Mutations in a minibinder against a bacterial AraC family transcriptional regulator

The site on this bacterial AraC family transcriptional regulator posed a problem of mixed chemistry. Its tryptophans, isoleucines and prolines offered nonpolar surface, but among them lay tyrosine hydroxyls and charged groups that are costly to bury without partners. The 81-residue binder approached mainly through the first of its three helices. All structures and changes in binding described here were computed, not measured.

Target sequence: MQPKIITKPGFKIIGIEVRTSNPDEMSGKAKIGEIWQKFYSENILSKIPGKRGDAVLAAYTDYESDVNGAYSLIIGSEVDSLANIPAGLVGREIPAAKYAVFTSAGGAIPGVIIDVWKKIWDYKGAARAYQTDLEVYGKESRDPNNAQVEVYVSIR

Starting binder sequence: NEEEERAYDAFFLLDKFMPVLLLFVKNKDDWSDETKEEFIEAAERFLEAIDEEAKRFSPEQREVVRRRVKEAREILKELRQ

Co-folded model of the target and the binder:
């Protein structure tokens, strides 16, 4: 699969945030799993004002270095404004960036996610920038037998 | 170094799987029994592949994977209720 290359304008996200690293995740800290569980159990999406669409975004940002350093994960939605951030949530402005966009073939959700990330790991067409990487969970991903997943990987 | 990178991949894939599983379970009443069973079958194949990959990890990392896979399987059981 050859990704589409785009420049995406800056946008705003409101959501919940955790700071973690891949070594932390491997050491038994389940920070990523826990923040997703909180997102759904506390109905965080419904608390976000001024959403632009109905997609759930997972934004990996504020990289200390590369995959081996710390980064932030924000789970939420794109919004029109950061003026009214609910208590317990955070807002972030994501700058404009260049992306390689990977879209899976349709299929059953666990398989399509694995397939997309394997393509990302194998992609050598551009160097990763480690600015912000986005997983977009739109309505297509809500049909578990015929889902498509989009991942935006920041590139140089 | 290669074995460490494979451990990163397994944990990363588990972290990507959990949101999908939780979303599907949250909406379980929207799905037919056939749709639930197809999802469960795909999820079990994924989890089995992760367990197999974990055989190459350190004992500590393998134990972490085993616990996360067990948690995921317990959540999957909710779809059959």
């Amino acid at each position: 699969m050859q990704p589409k290359i785009i420049t995406k304008p800056g946008f705003k996200i409101i959501g919940i945030e955790v700071r973690t690293s891949n070594p932390d995740e491997m050491s038994g800290k389940a920070k990523i799993g826990e923040i997703w569980q909180k997102f759904y159990s506390e109905n965080i999406l419904s608390k976000i004002p001024g959403k632009r669409g109905d997609a759930v975004l997972a934004a990996y940002t504020d990289y200390e270095s590369d995959v081996n350093g710390a980064y932030s994960l924000i789970i939420g939605s794109e919004v029109d404004s950061l003026a009214n951030i609910p208590a317990g949530l955070v807002g972030r402005e994501i700058p404009a960036a260049k992306y390689a966009v990977f879209t899976s073939a349709g299929g059953a959700i666990p398989g399509v996610i694995i397939d997309v990330w394997k393509k990302i790991w194998d992609y050598k067409g551009a160097a990763r920038a480690y600015q912000t990487d986005l997983e977009v969970y739109g309505k297509e991903s809500r049909d578990p037998n015929n889902a498509q997943v989009e991942v935006y990987v920041s590139i140089r | 170094n290669e074995e460490e990178e494979r451990a990163y991949d397994a944990f990363f894939l588990l972290d990507k799987f959990m949101p999908v599983l939780l979303l599907f379970v949250k909406n379980k009443d929207d799905w037919s029994d056939e749709t639930k069973e197809e999802f469960i079958e795909a999820a079990e194949r994924f989890l089995e592949a992760i367990d197999e990959e974990a055989k190459r990890f350190s004992p500590e990392q393998r134990e972490v994977v085993r616990r996360r896979v067990k948690e995921a399987r317990e959540i999957l059981k909710e779809l059959r209720q």

Each variant was compared with the template, the best design up to that point. Mutated residues always belong to the binder.

1. Lys16→Glu reversed a charge in helix 1. The lysine had formed a salt bridge with target Glu135, hydrogen-bonded to Tyr60 and lain against Ile113 and Trp117. In summary, the predicted change was neutral. Glu16 hydrogen-bonded to target Tyr60 and Tyr137, which may have offset its repulsion from Glu135. The template was retained.

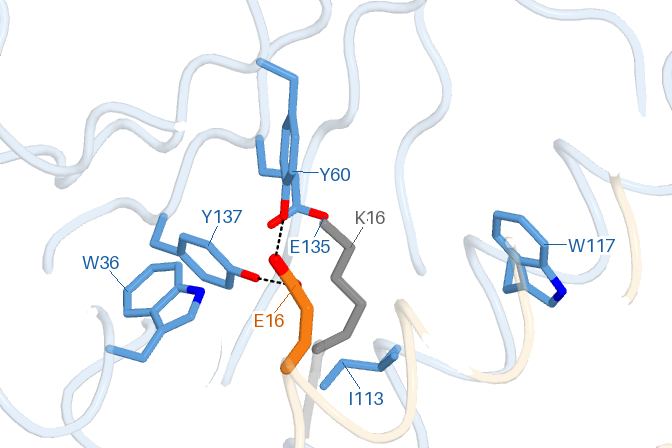
Lys16→Glu near target Tyr60, Glu135 and Tyr137, with the old side chain gray, the new one orange and target residues blue. In every panel, a dashed line is a polar contact in that particular model; some don't hold up in repeat predictions, and the text doesn't count them.

2. Asp15→Tyr was paired with Phe46→Ala. Asp15 had touched target Ile32, close to the like-charged Glu25, while Phe46 in helix 2 had covered Pro110 and Ile114. With both introduced, the prediction was looser binding. The variant could not be placed reliably on the target. Crowding by the tyrosine or loss of the phenylalanine's nonpolar cover could each have been responsible.

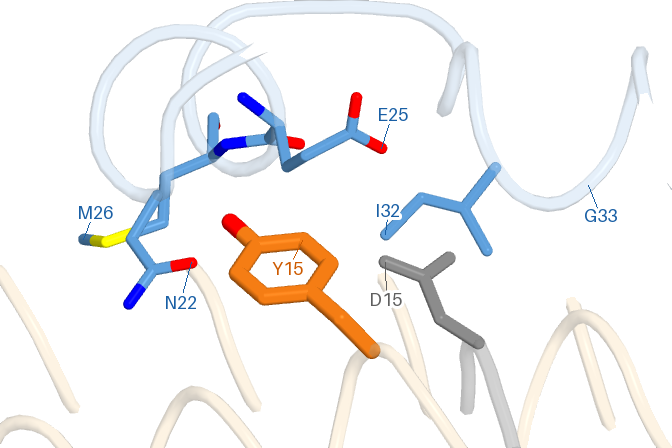
Asp15→Tyr near target Glu25, Met26 and Ile32.

3. Asp9→Arg replaced a helix 1 residue resting against target Trp121. With this mutation, binding would probably be improved. Arg9 kept the same partner, and a long, cationic side chain plausibly suited the electron-rich indole better than a carboxylate did. The variant became the template.

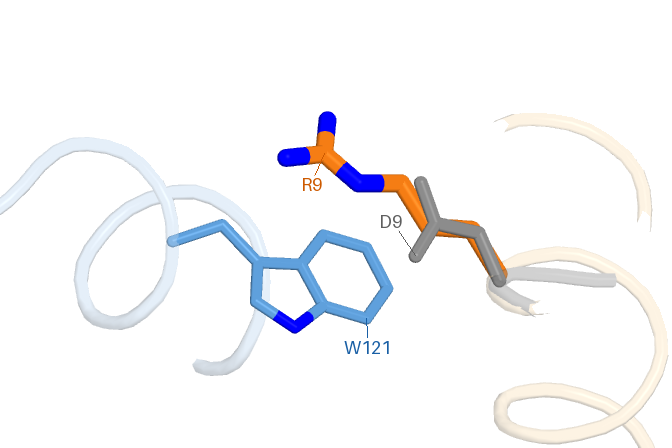
Asp9→Arg beside target Trp121.

4. Val20→Tyr enlarged a helix 1 side chain that had contacted target Ile109. The predicted result was a large improvement. Tyr20 kept that contact and also reached target Ile113, Tyr137 and Ser141, while binder Pro19 met Tyr137. The ring probably filled space that valine had left empty, outweighing weakened contacts at binder Trp31 and Glu38. The mutation was carried forward.

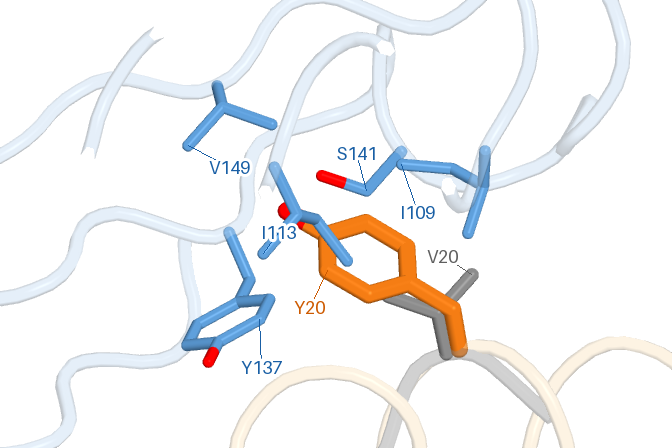
Val20→Tyr among target Ile109, Ile113, Tyr137 and Ser141.

5. Phe17→Lys was combined with Tyr20→Trp. Phe17 had lain against target Ile109 and Pro110, and Tyr20 against Ile109, Ile113, Tyr137 and Ser141. Introducing the pair gave far looser predicted binding, and no dependable bound arrangement emerged. Lysine may have brought charge onto a nonpolar patch, or tryptophan may have exceeded the available space; the two effects were not separated.

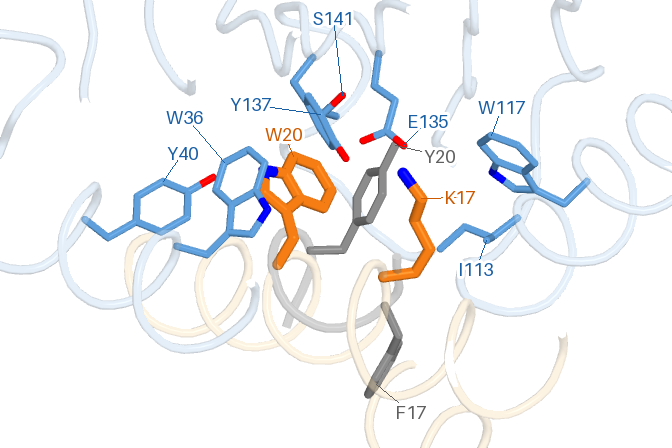
Tyr20→Trp and Phe17→Lys laid onto the template's pose, near target Trp36, Ile113, Trp117 and Tyr137.

6. Met18→Phe altered a helix 1 residue that had only grazed target Gln37. Binding would probably be unaffected by this mutation. Phe18 settled against target Gly33 and Gln37, but these small or polar partners presumably offered an aromatic ring little reward. The template stood.

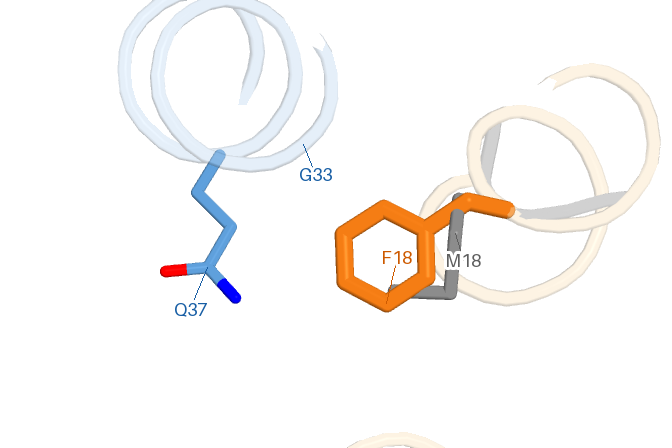
Met18→Phe beside target Gly33 and Gln37.

7. Glu38→Pro in helix 2 accompanied Gln61→Leu in helix 3. Glu38 had rested against target Asn145, and Gln61 had brushed Met26. Overall, the predicted change was neutral. Leu61 made fuller contact with Met26, whereas Pro38 largely withdrew from Asn145. Small gains and losses may have cancelled, and neither mutation was kept.

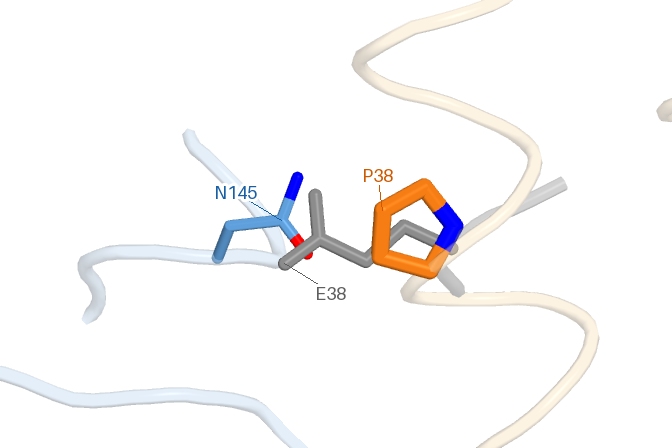
Glu38→Pro beside target Asn145.

8. Thr35→Ser removed a methyl group from a helix 2 residue joined to target Asn145 by a backbone hydrogen bond. With serine introduced, predicted binding held steady. The bond persisted, suggesting that it did not depend on the methyl group. Threonine was retained.

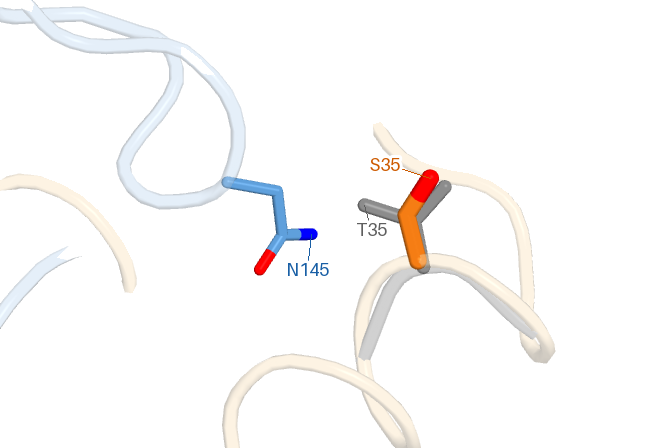
Thr35→Ser beside target Asn145.

9. Lys16→Glu was tested again, now with Ala42→Asp in helix 2. Lys16 had contacted target Tyr60, Ile113, Trp117 and Glu135, while Ala42 had lain at the fringe of Ile109 and Pro110. With both mutations, binding would probably be improved. Glu16 stayed against Ile113 and hydrogen-bonded to Trp117, though it remained near the like-charged Glu135. Asp42 only skimmed target Ala108, Ile109, Pro110 and Asn145. The new hydrogen bond may have helped, but Glu16 alone had been neutral on an earlier template and Asp42 was not tested alone, so neither could be credited. Both entered the template.

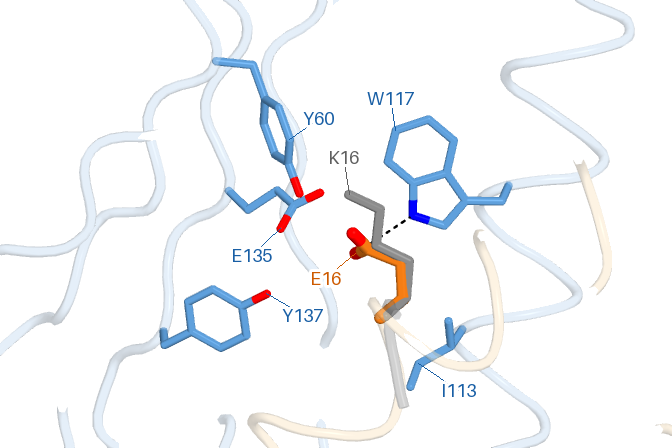
Lys16→Glu near target Ile113, Trp117 and Glu135.

10. Leu22→Tyr changed a helix 1 residue nestled against target Trp36, Gln37 and Tyr40. The predicted result was a setback. Tyr22 kept those partners without adding any, and binder Tyr20 lost contact with target Ser141. The larger ring may have nudged the helix from its seat. Leucine was retained.

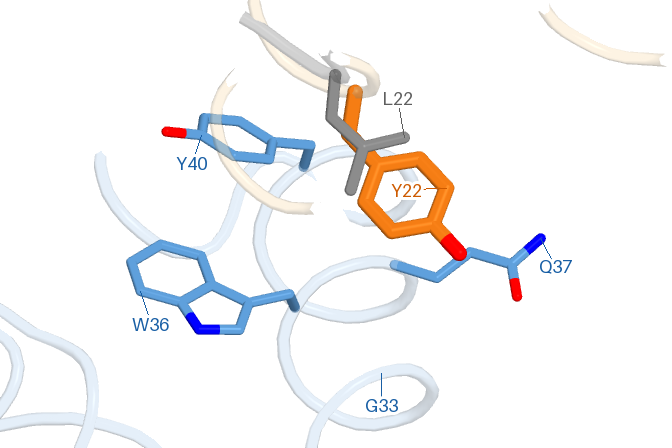
Leu22→Tyr against target Trp36, Gln37 and Tyr40.

11. Phe24→Ile replaced a helix 1 ring lying against target Pro144. Introducing isoleucine left predicted binding steady. Ile24 touched both Pro144 and Ile109, and binder Trp31 and Thr35 closed in on Pro144. A smaller nonpolar side chain apparently served equally well, and the template was unchanged.

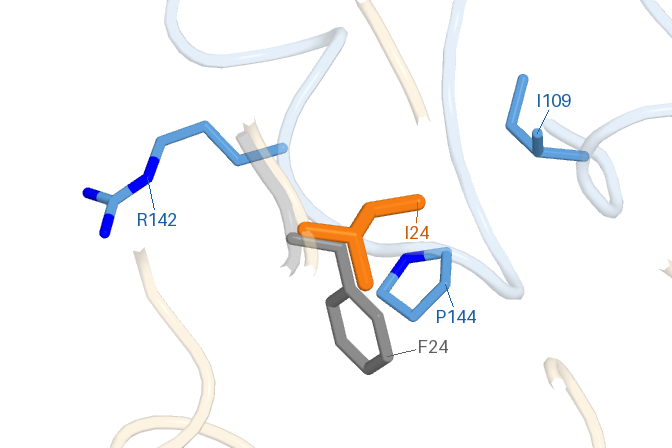
Phe24→Ile near target Ile109 and Pro144.

12. Met18→Phe and Leu22→Tyr were made together. Met18 had lightly touched target Gly33 and Trp36, while Leu22 had contacted Trp36, Gln37 and Tyr40. With this pair, binding would probably be compromised. Phe18 found no lasting target contact, Tyr22 kept the leucine's partners, and binder Glu16 lost its hydrogen bond to target Trp117. Tyr22 was the likelier cause, having been unfavorable alone on the same template.

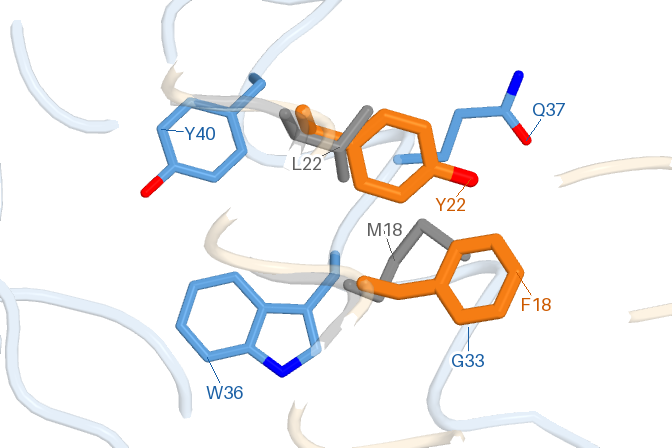
Leu22→Tyr and Met18→Phe near target Gly33, Trp36, Gln37 and Tyr40.

13. Ala7→Val added bulk early in helix 1, where alanine had scarcely reached target Met26. In summary, the predicted change was neutral. Val7 remained just as marginal, so its extra carbons probably buried little surface. The mutation was not kept.

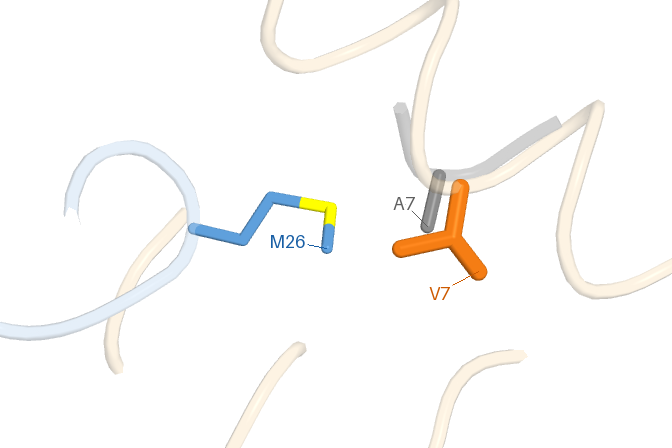
Ala7→Val near target Met26.

14. Arg68→Lys exchanged basic residues in helix 3, where arginine had made glancing contact with target Glu25. With lysine introduced, predicted binding stayed level. Lys68 only brushed target Glu25 and Ala30, consistent with a peripheral position that tolerated either side chain. Arginine was retained.

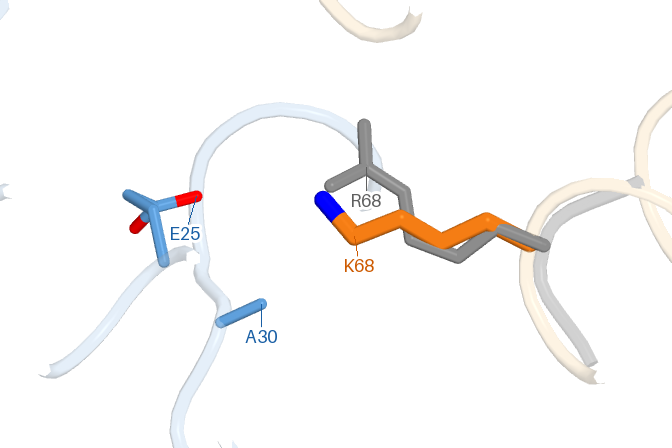
Arg68→Lys near target Glu25 and Ala30.

15. Ala43→Met lengthened a helix 2 residue that had just reached target Pro110. Binding would probably be compromised by this mutation. Met43 made fuller contact with Pro110, but binder Glu16 lost contact with target Ile113. The added bulk may have disturbed neighboring packing, although the contacts did not clearly explain the result. Alanine was retained.

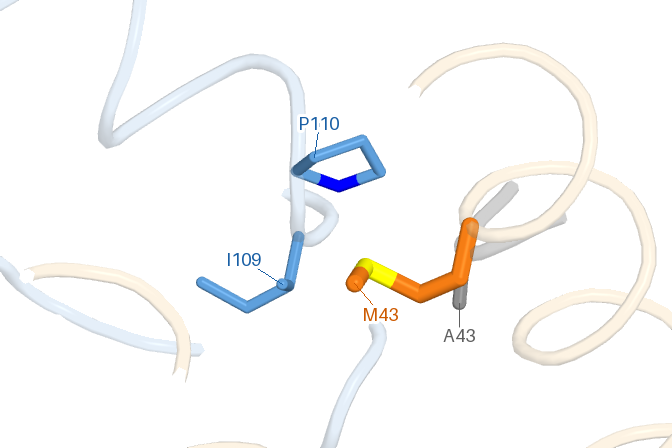
Ala43→Met near target Ile109 and Pro110.

16. Glu38→Lys reversed the charge of a helix 2 residue in slight contact with target Asn145. The predicted change was neutral. Lys38 lay more closely against Asn145, but this uncharged partner presumably had little preference between the two charges. The template stood.

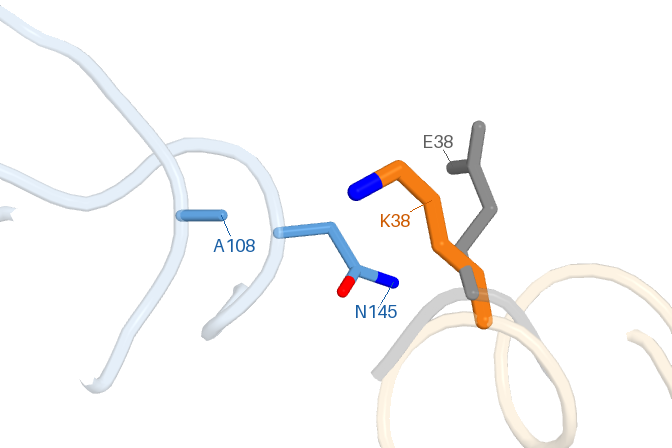
Glu38→Lys near target Ala108 and Asn145.

The best design was variant 9, carrying Asp9→Arg, Lys16→Glu, Val20→Tyr and Ala42→Asp. It was predicted to bind far better than the starting design, with a confidently modelled interface.

Final binder sequence: NEEEERAYRAFFLLDEFMPYLLLFVKNKDDWSDETKEEFIEDAERFLEAIDEEAKRFSPEQREVVRRRVKEAREILKELRQ

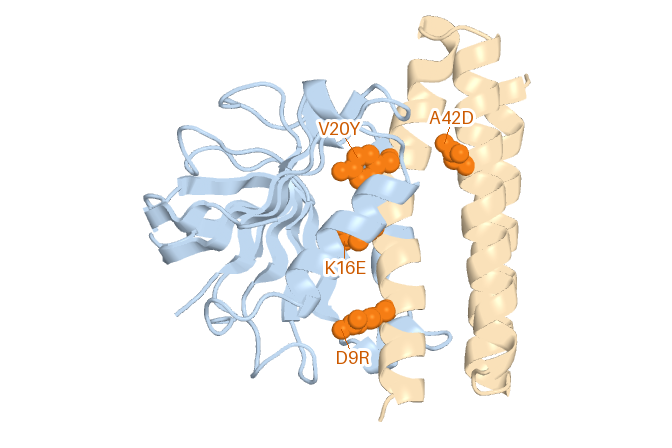
The final complex, with the target pale blue, the binder pale orange and side chains that differ from the start shown as orange spheres.

For this target, the predictions favored a largely nonpolar binder face with closely fitted side chains. The clearest preferences were tyrosine at binder position 20, spanning target Ile109, Ile113, Tyr137 and Ser141, and arginine over aspartate at position 9, against target Trp121. Binder Phe12 and Leu13 covered the target's Trp117, Trp121 and Ile114 surface, Phe17 and Phe46 flanked target Pro110, and Pro19 and Leu22 met target Trp36. Position 16 accepted either charge with a hydrogen-bonding partner, and glutamate there was favored when paired with Asp42. Position 24 accepted aromatic or aliphatic cover for target Pro144, while the mutations tried at positions 7, 18, 35, 38, 61 and 68 offered no gain.

The predictions disfavored added bulk in the form of tyrosine at binder position 22 or methionine at position 43. They also argued against Asp15→Tyr with Phe46→Ala, and strongly against Phe17→Lys with Tyr20→Trp, two pairs that each removed a phenylalanine from beside target Pro110. Extra contact alone did not ensure better predicted binding; the largest gain came where a ring appeared to fill vacant space.